The starting design was an antibody Fv that sat against the HTH-type transcriptional regulator LeuO from Pseudomonadota, with both variable domains reaching a surface of helices, strands and loops. All complexes described here were modelled, and the binding outcomes were predicted from them rather than measured.

The target sequence, possibly a single domain of LeuO, was: MKSLQTLDLNLLKAFSVLMDERNVSKAAERLAITQPAMSGVLTRLRDSFDDPLFVQVQRGVVPTNQALELAPQVKKC

The starting design was: VH: QITLKESGPTLVKPTQTLTLTCTVSGFSVSRKGVHWIRQPPGKALEWLGVIYSIDFKFYNAAFMSRLTITKDNSKNQVVLTMNNMDPVDTATYYCARDAHGGRGFDYWGQGTLVTVSS VL: DIQMTQSPSSLSASVGDRVTITCKASQDILLELAWYQQKPGKAPKLLIYDASTRATGVPDRFSGSGYGTDFTFTISSLQPEDIATYFCQQYYRIPQTFGQGTKLEIK

Predicted complex (target, then binder):
Amino acid sequence: MKSLQTLDLNLLKAFSVLMDERNVSKAAERLAITQPAMSGVLTRLRDSFDDPLFVQVQRGVVPTNQALELAPQVKKC
Amino acid sequence: QITLKESGPTLVKPTQTLTLTCTVSGFSVSRKGVHWIRQPPGKALEWLGVIYSIDFKFYNAAFMSRLTITKDNSKNQVVLTMNNMDPVDTATYYCARDAHGGRGFDYWGQGTLVTVSS
Amino acid sequence: DIQMTQSPSSLSASVGDRVTITCKASQDILLELAWYQQKPGKAPKLLIYDASTRATGVPDRFSGSGYGTDFTFTISSLQPEDIATYFCQQYYRIPQTFGQGTKLEIK
Repeated sequence: MKSLQTLDLNLLKAFSVLMDERNVSKAAERLAITQPAMSGVLTRLRDSFDDPLFVQVQRGVVPTNQALELAPQVKKC
Repeated sequence: QITLKESGPTLVKPTQTLTLTCTVSGFSVSRKGVHWIRQPPGKALEWLGVIYSIDFKFYNAAFMSRLTITKDNSKNQVVLTMNNMDPVDTATYYCARDAHGGRGFDYWGQGTLVTVSS
Repeated sequence: DIQMTQSPSSLSASVGDRVTITCKASQDILLELAWYQQKPGKAPKLLIYDASTRATGVPDRFSGSGYGTDFTFTISSLQPEDIATYFCQQYYRIPQTFGQGTKLEIK
């Protein structure tokens, strides 16, 4: 069961920043955390939704369909 | 019980099109990414591509011009199509389930050896 | 593409030995690396993901570490059933790429 109500608010904040930045390094910088800490956040997000949410390609980061569906709901929080 | 099984021809002539079907049980292809990976004899594995949903799939650029991955949710199947086969494409082809939200492959098919020769 | 280079290419060790295999990425992949075991004629088996997390059912003698470009896979006490080829995989960036493998043999 995947629900916004079962997620840590820090994970939701990090998800929203990743959607805005489309760049892991810039998202970590904006959240004032290290890249290893940001990797841990991504790990927890991926576990929660069983989805990559963000895929790294040569030209940056591509959100998945699930990430795109979640984004407006997370912003309402 | 989660299983994946590759099926299709084991011998293909150069220039022909290879079509392999991955039949999945124990999970829905509508909810999990399925990858295609191949292993040429005695060589490293090569990632070919992944399909997460109809609108979300990625291919290795080295194969992109001749590779198509599709799926049929009602049959719980994922299909690999590779055009213009060449003897260098001889390999064992695997389908595998995306694990832990895109972090490795936790279940693999047994693999099918595809030989490309005259 | 991100190149994954393993060391050593082959390794011979005795039962009970500590075995270490390394994997180097050609660029930063954070912690997004997996380790697999592959026995002849079989599909690979996932042992470690996210550099250090053991997959379900994997014995605790298997471990991994690393971040960035340098990664280590360790078998703390080699068992006879551990004869296999071991390889790493990065999933940080498309296309995902694999190390060439390390063939592990028992003396």

Binder residues carry the prefix H: or L: for the heavy or light chain, and residues without a prefix belong to LeuO. Numbering is sequential along each chain and follows no antibody scheme.

The heavy chain met an acidic patch, where H:Lys32 formed a salt bridge with Asp50, H:Arg103 formed one with Asp47, and the H:Gly101 backbone hydrogen-bonded to Asp50. In CDR-H2, H:Tyr52 rested on Pro52, H:Ser53 bonded to Asn65, H:Phe56 lay against Val62 and Thr64, and H:Phe58 covered the strand residues Val55, Val57 and Val62. In CDR-L3, L:Tyr92, L:Arg93 and L:Ile94 ran along Val55 to Val57. Other light-chain residues touched the helical surface at Pro36, Ser39 and Thr43, and L:Glu32 paired with Arg46.

The first trial, H:His100→Arg, came down to improved predicted binding. The histidine in CDR-H3 had only grazed Arg46, Asp47 and Asp50. Arginine lay against both aspartates, forming a salt bridge with Asp50 and a hydrogen bond to the Asp47 backbone, although H:Arg103 lost its packing against Arg46. A long cationic side chain probably suited this acidic patch, and the variant became the best design so far.

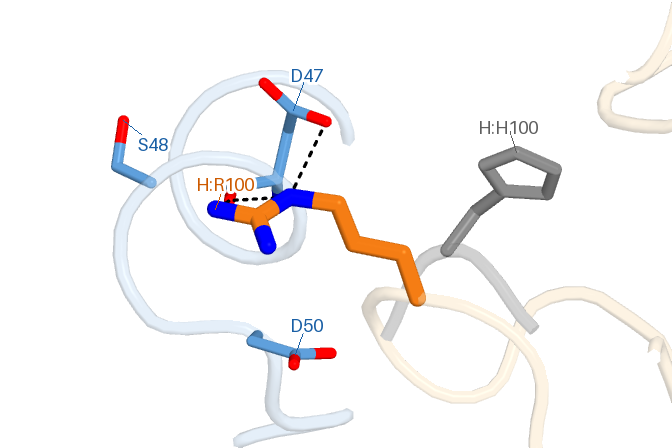
H:His100→Arg, with the old side chain in gray, the new one in orange, and target residues Asp47, Ser48 and Asp50 in blue. These views use one predicted model apiece and draw its polar contacts as dashes; some don't hold up in repeat predictions, and the text doesn't count them.

Relative to that design, H:Phe56→Asp was predicted to favor complex formation. In this background the phenylalanine had touched Val55, Val62 and Thr64, whereas aspartate sat against Thr64 and Asn65 and hydrogen-bonded to the Asn65 backbone. Nearby, H:Tyr52 reached Val55, and H:Ile54 gained packing and a backbone hydrogen bond with Asn65, while H:Phe58 left Val57. A short polar group may have suited this junction of loop and helix, since backbone amides at the start of a helix often lack partners. The replacement was carried forward.

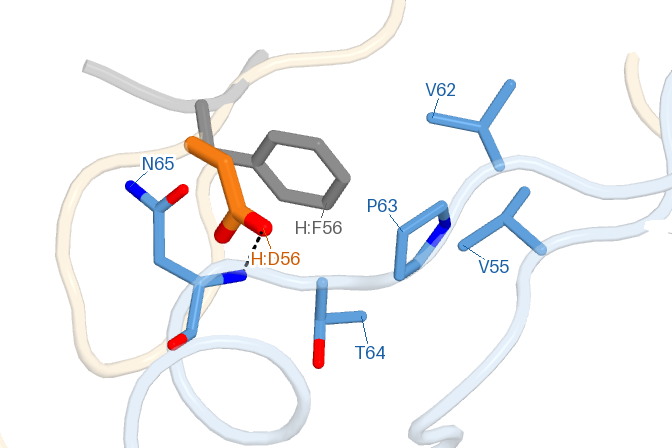
H:Phe56→Asp beside target residues Val55, Val62, Thr64 and Asn65.

With H:Asp56→Ala introduced, the computed affinity fell sharply. Alanine still touched Thr64 but gave up Asn65. The contacts of H:Tyr52 with Val55 and of H:Ile54 with Asn65 also lapsed, though H:Ser53 settled against Asn65. Small size alone was apparently insufficient here, and the aspartate stayed.

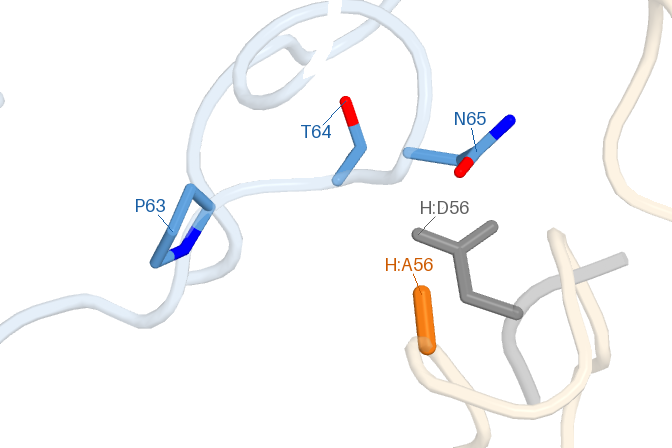
H:Asp56→Ala beside target residues Pro63, Thr64 and Asn65.

The net result of H:Asp55→Gln + H:Arg100→Asn was much poorer predicted binding. Either residue at H:55 only brushed Asn65. H:Arg100, which in the best design so far bridged to both Asp47 and Asp50, gave way to a neutral amide that merely hydrogen-bonded to Asp47. H:Tyr52 again lost Val55, and H:Ile54 lost Asn65. The missing positive charge was a plausible cause, but this trial could not separate the replacements, and neither was kept.

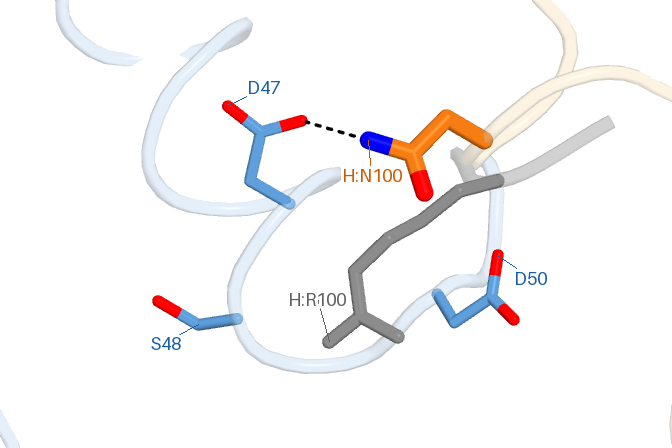
H:Arg100→Asn with target residues Asp47, Ser48 and Asp50.

Compared with the best design so far, L:Ile94→Tyr seemed to disfavor the modelled complex. Like isoleucine, tyrosine lay against Val55 and Val57 and made a backbone-to-backbone hydrogen bond with Gln56, so the local contacts did not explain the decline. Farther off, L:Leu31 gained Ser39, while H:Tyr52 lost Val55 and H:Ile54 lost Asn65. The larger ring may have shifted how the Fv sat, and isoleucine was retained.

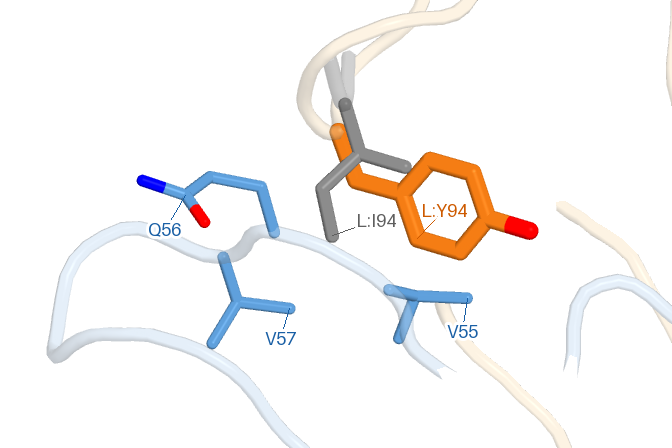
L:Ile94→Tyr with target residues Val55, Gln56 and Val57.

When H:Arg100→Leu was introduced, the expected affinity fell. Leucine remained against Asp47 and Asp50 but could supply neither the salt bridges nor the hydrogen bond to the Asp47 backbone. Since no other contacts changed, the result suggested that covering the acidic patch with a nonpolar group was no substitute for complementing its charge. Arginine was kept.

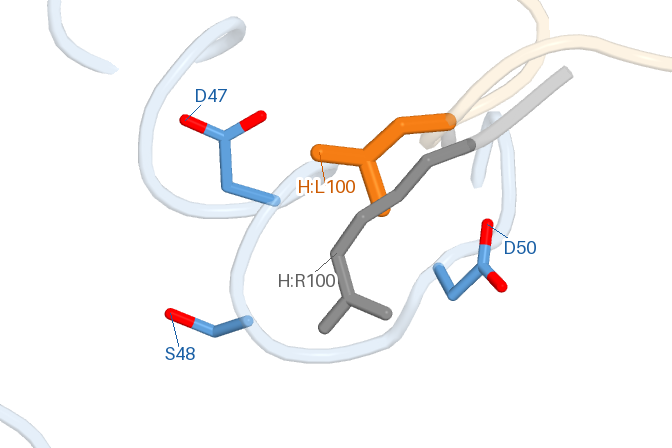
H:Arg100→Leu with target residues Asp47, Ser48 and Asp50.

The upshot of L:Tyr92→His was essentially unchanged predicted binding. Tyrosine had rested on Gln56, which the smaller histidine scarcely reached. That packing therefore appeared to contribute little, but with no gain the replacement was not adopted.

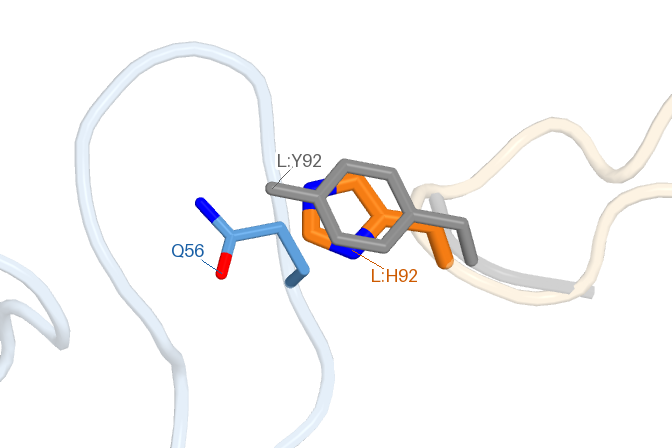
L:Tyr92→His beside target residue Gln56.

Against the best design so far, H:Asp56→Thr was predicted to leave complex formation about the same. Threonine kept Thr64 and lost Asn65, with the same changes among its neighbors that had accompanied alanine. The contacts thus did not explain why it fared so much better than alanine. A compact polar side chain may have mattered more than the particular hydrogen bond to Asn65. Aspartate remained in place.

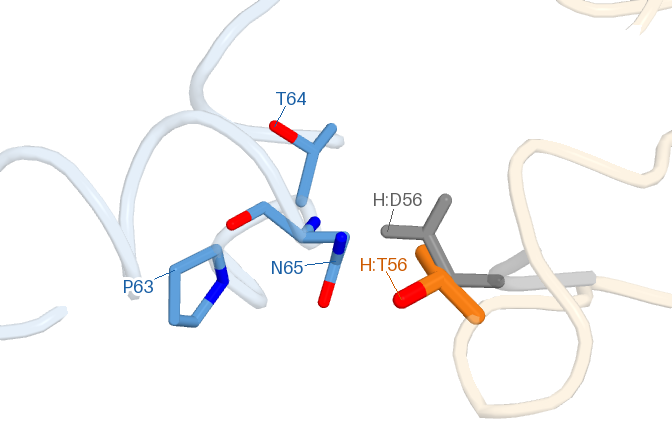
H:Asp56→Thr beside target residues Pro63, Thr64 and Asn65.

With H:Asp56→Tyr + H:Arg100→Lys in place, the modelled affinity dropped steeply. Tyrosine leaned on Thr64 and bonded to the backbones of Pro63 and Thr64, but both it and H:Ile54 lost Asn65. Lysine touched Asp47 without forming arginine's salt bridges. Gains elsewhere, including H:Phe58 against Val57 and L:Leu31 against Ser39, did not compensate. The loss could not be assigned to either replacement from this trial, and both were set aside.

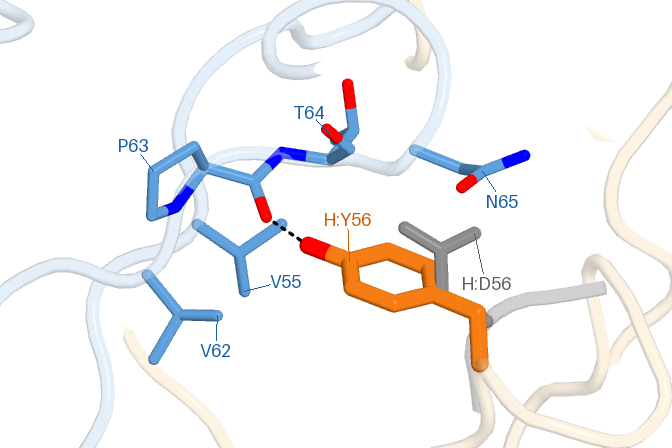
H:Asp56→Tyr among target residues Val55, Val62, Pro63, Thr64 and Asn65.

For H:Lys32→His + L:Tyr92→Met, the overall prediction was far poorer binding. In CDR-H1, a hydrogen bond from histidine replaced the salt bridge to Asp50, while methionine hardly met Gln56, where tyrosine had packed. H:Arg100 also lost its packing and backbone bond at Asp47, and H:Tyr52 left Val55, although L:Arg93 gained a hydrogen bond to Gln56. The earlier tolerance of histidine at L:92 pointed toward the lost lysine charge, without excluding an effect of methionine. Neither was retained.

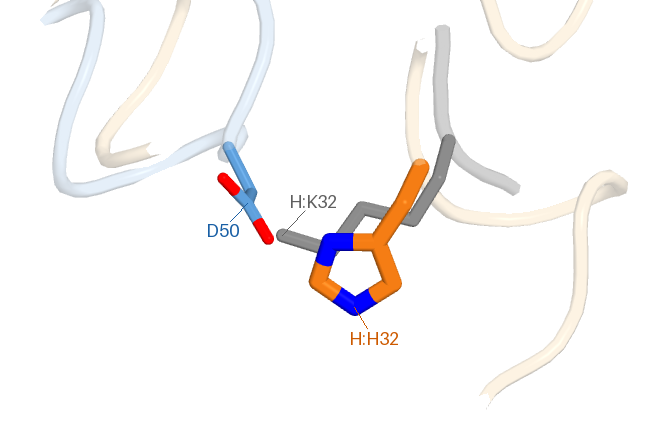
H:Lys32→His beside target residue Asp50.

Relative to the best design so far, H:Asp55→Ser appeared to leave computed complex formation unaffected. Both side chains made only glancing contact with Asn65, consistent with a CDR-H2 position at the margin of the interface. The design was left as it was.

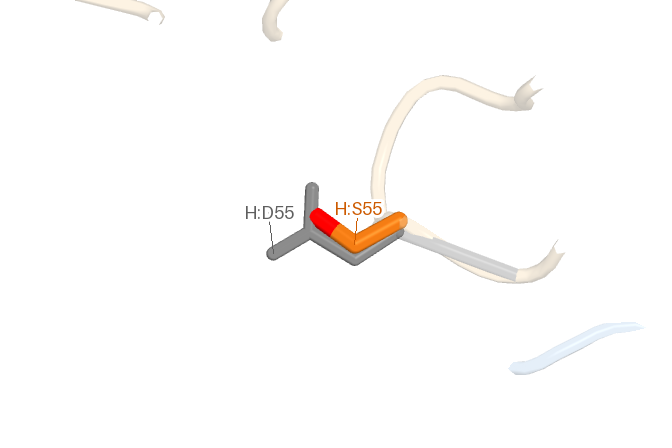
H:Asp55→Ser, with no target residue close enough to be drawn.

Once H:Ile54→Arg + L:Arg93→Met were introduced, the predicted affinity rose. Arginine at H:54 preserved isoleucine's backbone hydrogen bond to Asn65 and its packing along Asn65, Gln66 and Glu69, and added a salt bridge to Glu69 on that helix. Methionine at L:93 lay against Gln56 and Val57 as its predecessor had. The new charge pair offered one explanation and a less polar neighbor for Val57 another, but neither was tested alone. Both replacements entered the best design so far.

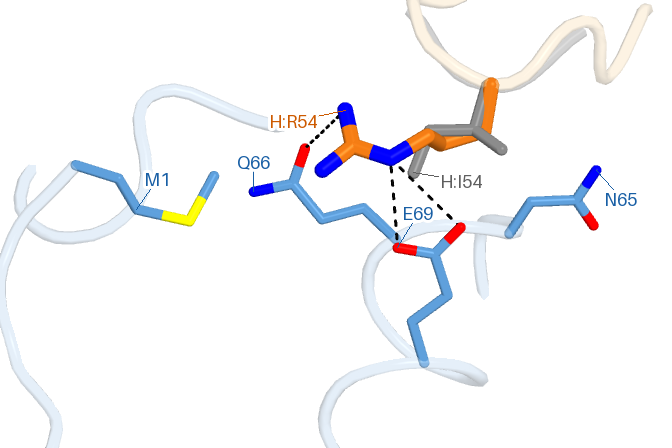
H:Ile54→Arg with target residues Met1, Asn65, Gln66 and Glu69.

On balance, L:Leu31→Tyr left predicted binding where it was. Leucine at this CDR-L1 position had no persistent contact, whereas tyrosine lay against Ser39 and hydrogen-bonded to its backbone and to Thr43. These bonds may only have repaid the cost of displacing water from the polar groups. The replacement was not carried forward.

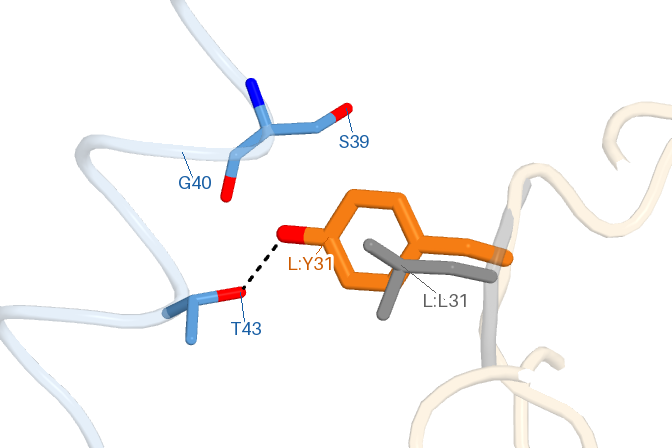
L:Leu31→Tyr with target residues Ser39, Gly40 and Thr43.

Set beside the best design so far, H:Tyr52→Leu seemed neither to favor nor to disfavor the modelled complex. Leucine kept Pro52 and Thr64 but did not reach Val55, and H:Asp56 lost its packing against Thr64. An aliphatic side chain was apparently adequate on this surface, though tyrosine was kept.

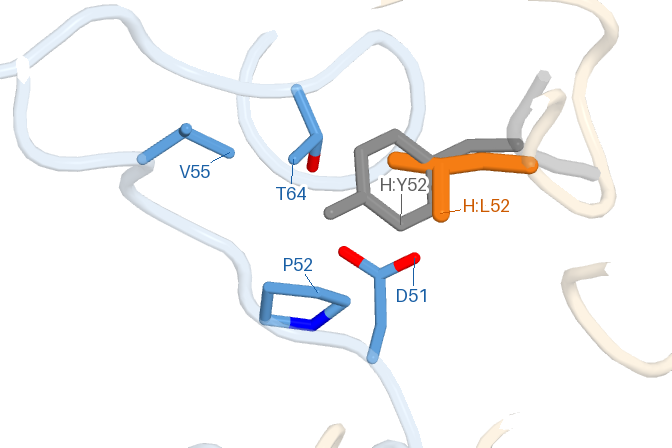
H:Tyr52→Leu with target residues Asp51, Pro52, Val55 and Thr64.

With H:Arg100→Lys introduced alone, the computed affinity held steady. Lysine touched Asp47 but lacked arginine's salt bridges and backbone hydrogen bond. Given the decline with leucine, a positive charge near the aspartates may have been enough without close pairing. The result also suggested that tyrosine at H:56 had driven the loss when the two were combined, although the background had since changed. Arginine stayed.

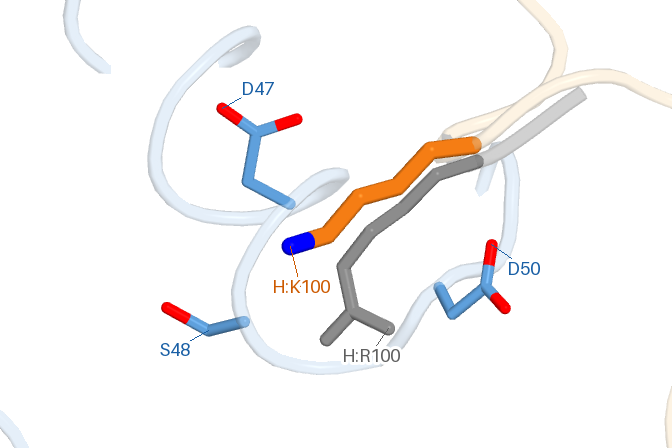
H:Arg100→Lys with target residues Asp47, Ser48 and Asp50.

The verdict on L:Leu30→Tyr was no appreciable change in predicted binding. Leucine had only skimmed Ser39, while tyrosine rested on Gln35, and L:Tyr92 gained a hydrogen bond to Gln56. Added contact from CDR-L1 again brought no evident benefit, and leucine was retained.

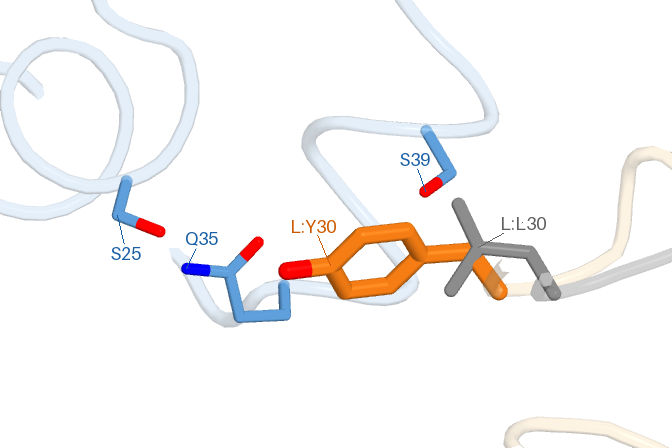
L:Leu30→Tyr with target residues Ser25, Gln35 and Ser39.

Relative to the best design so far, H:Arg31→Phe + H:Gly101→Arg was predicted to disfavor complex formation. H:Arg31 had lightly touched Asp50, and phenylalanine found no lasting partner. Arginine at H:101 kept the backbone bond to Asp50 and added packing and a salt bridge with Asp47, but H:Arg100 lost its own packing there, and H:Tyr52 left Val55 and Thr64. Crowding in CDR-H3 or the removal of charge from CDR-H1 could have been responsible. The pair was not adopted.

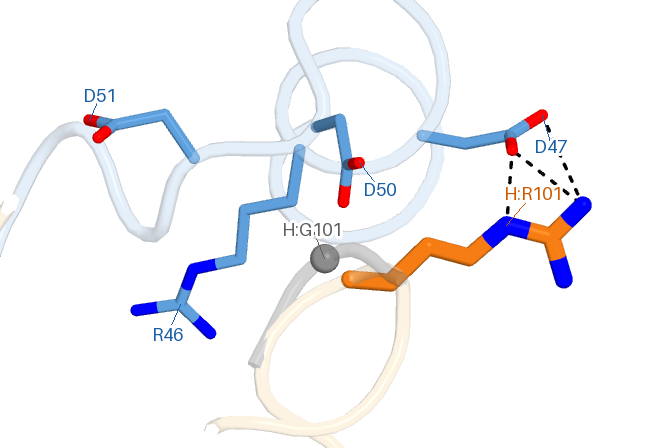
H:Gly101→Arg with target residues Arg46, Asp47, Asp50 and Asp51.

The highest-ranked design of the series carried H:Ile54→Arg + H:Phe56→Asp + H:His100→Arg + L:Arg93→Met. It was predicted to bind far better than the starting design, and its interface was modelled with confidence.

Its sequence was: VH: QITLKESGPTLVKPTQTLTLTCTVSGFSVSRKGVHWIRQPPGKALEWLGVIYSRDDKFYNAAFMSRLTITKDNSKNQVVLTMNNMDPVDTATYYCARDARGGRGFDYWGQGTLVTVSS VL: DIQMTQSPSSLSASVGDRVTITCKASQDILLELAWYQQKPGKAPKLLIYDASTRATGVPDRFSGSGYGTDFTFTISSLQPEDIATYFCQQYYMIPQTFGQGTKLEIK

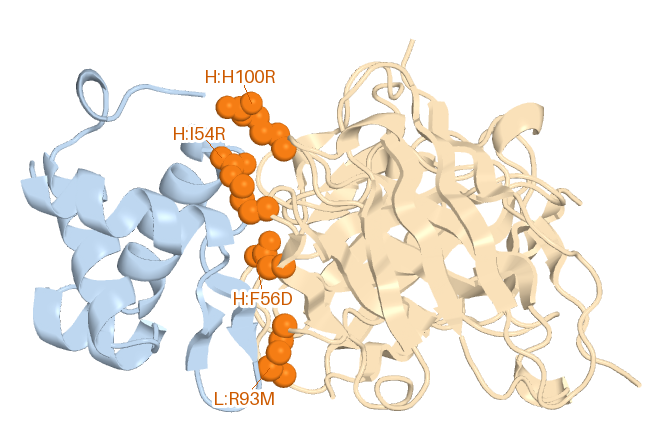
The whole final complex, with the target in pale blue, the binder in pale orange, and the side chains that differ from the start as orange spheres.

Taken together, the predictions favored positive charge facing Asp47 and Asp50, supplied by H:Lys32, H:Arg103 and either arginine or lysine at H:100, with the H:Gly101 backbone bonded to Asp50. At Thr64 and Asn65 they favored a compact polar residue at H:56, aspartate or threonine. The target's strand valines were covered by the hydrophobic H:Phe58 and L:Ile94, the latter also pairing its backbone with Gln56, and L:Glu32 complemented Arg46. Arginine at H:54, reaching Glu69, and methionine at L:93, beside Val57, were favored as a pair.

The replacements tried alone at H:52, H:55, L:30, L:31 and L:92 made little predicted difference, even where they added contacts. The predictions argued against histidine or leucine at H:100, alanine or phenylalanine at H:56, and tyrosine at L:94. Less directly, because the evidence came from paired replacements, they also cautioned against tyrosine at H:56, removing the charge at H:32, and placing a bulky side chain at H:101.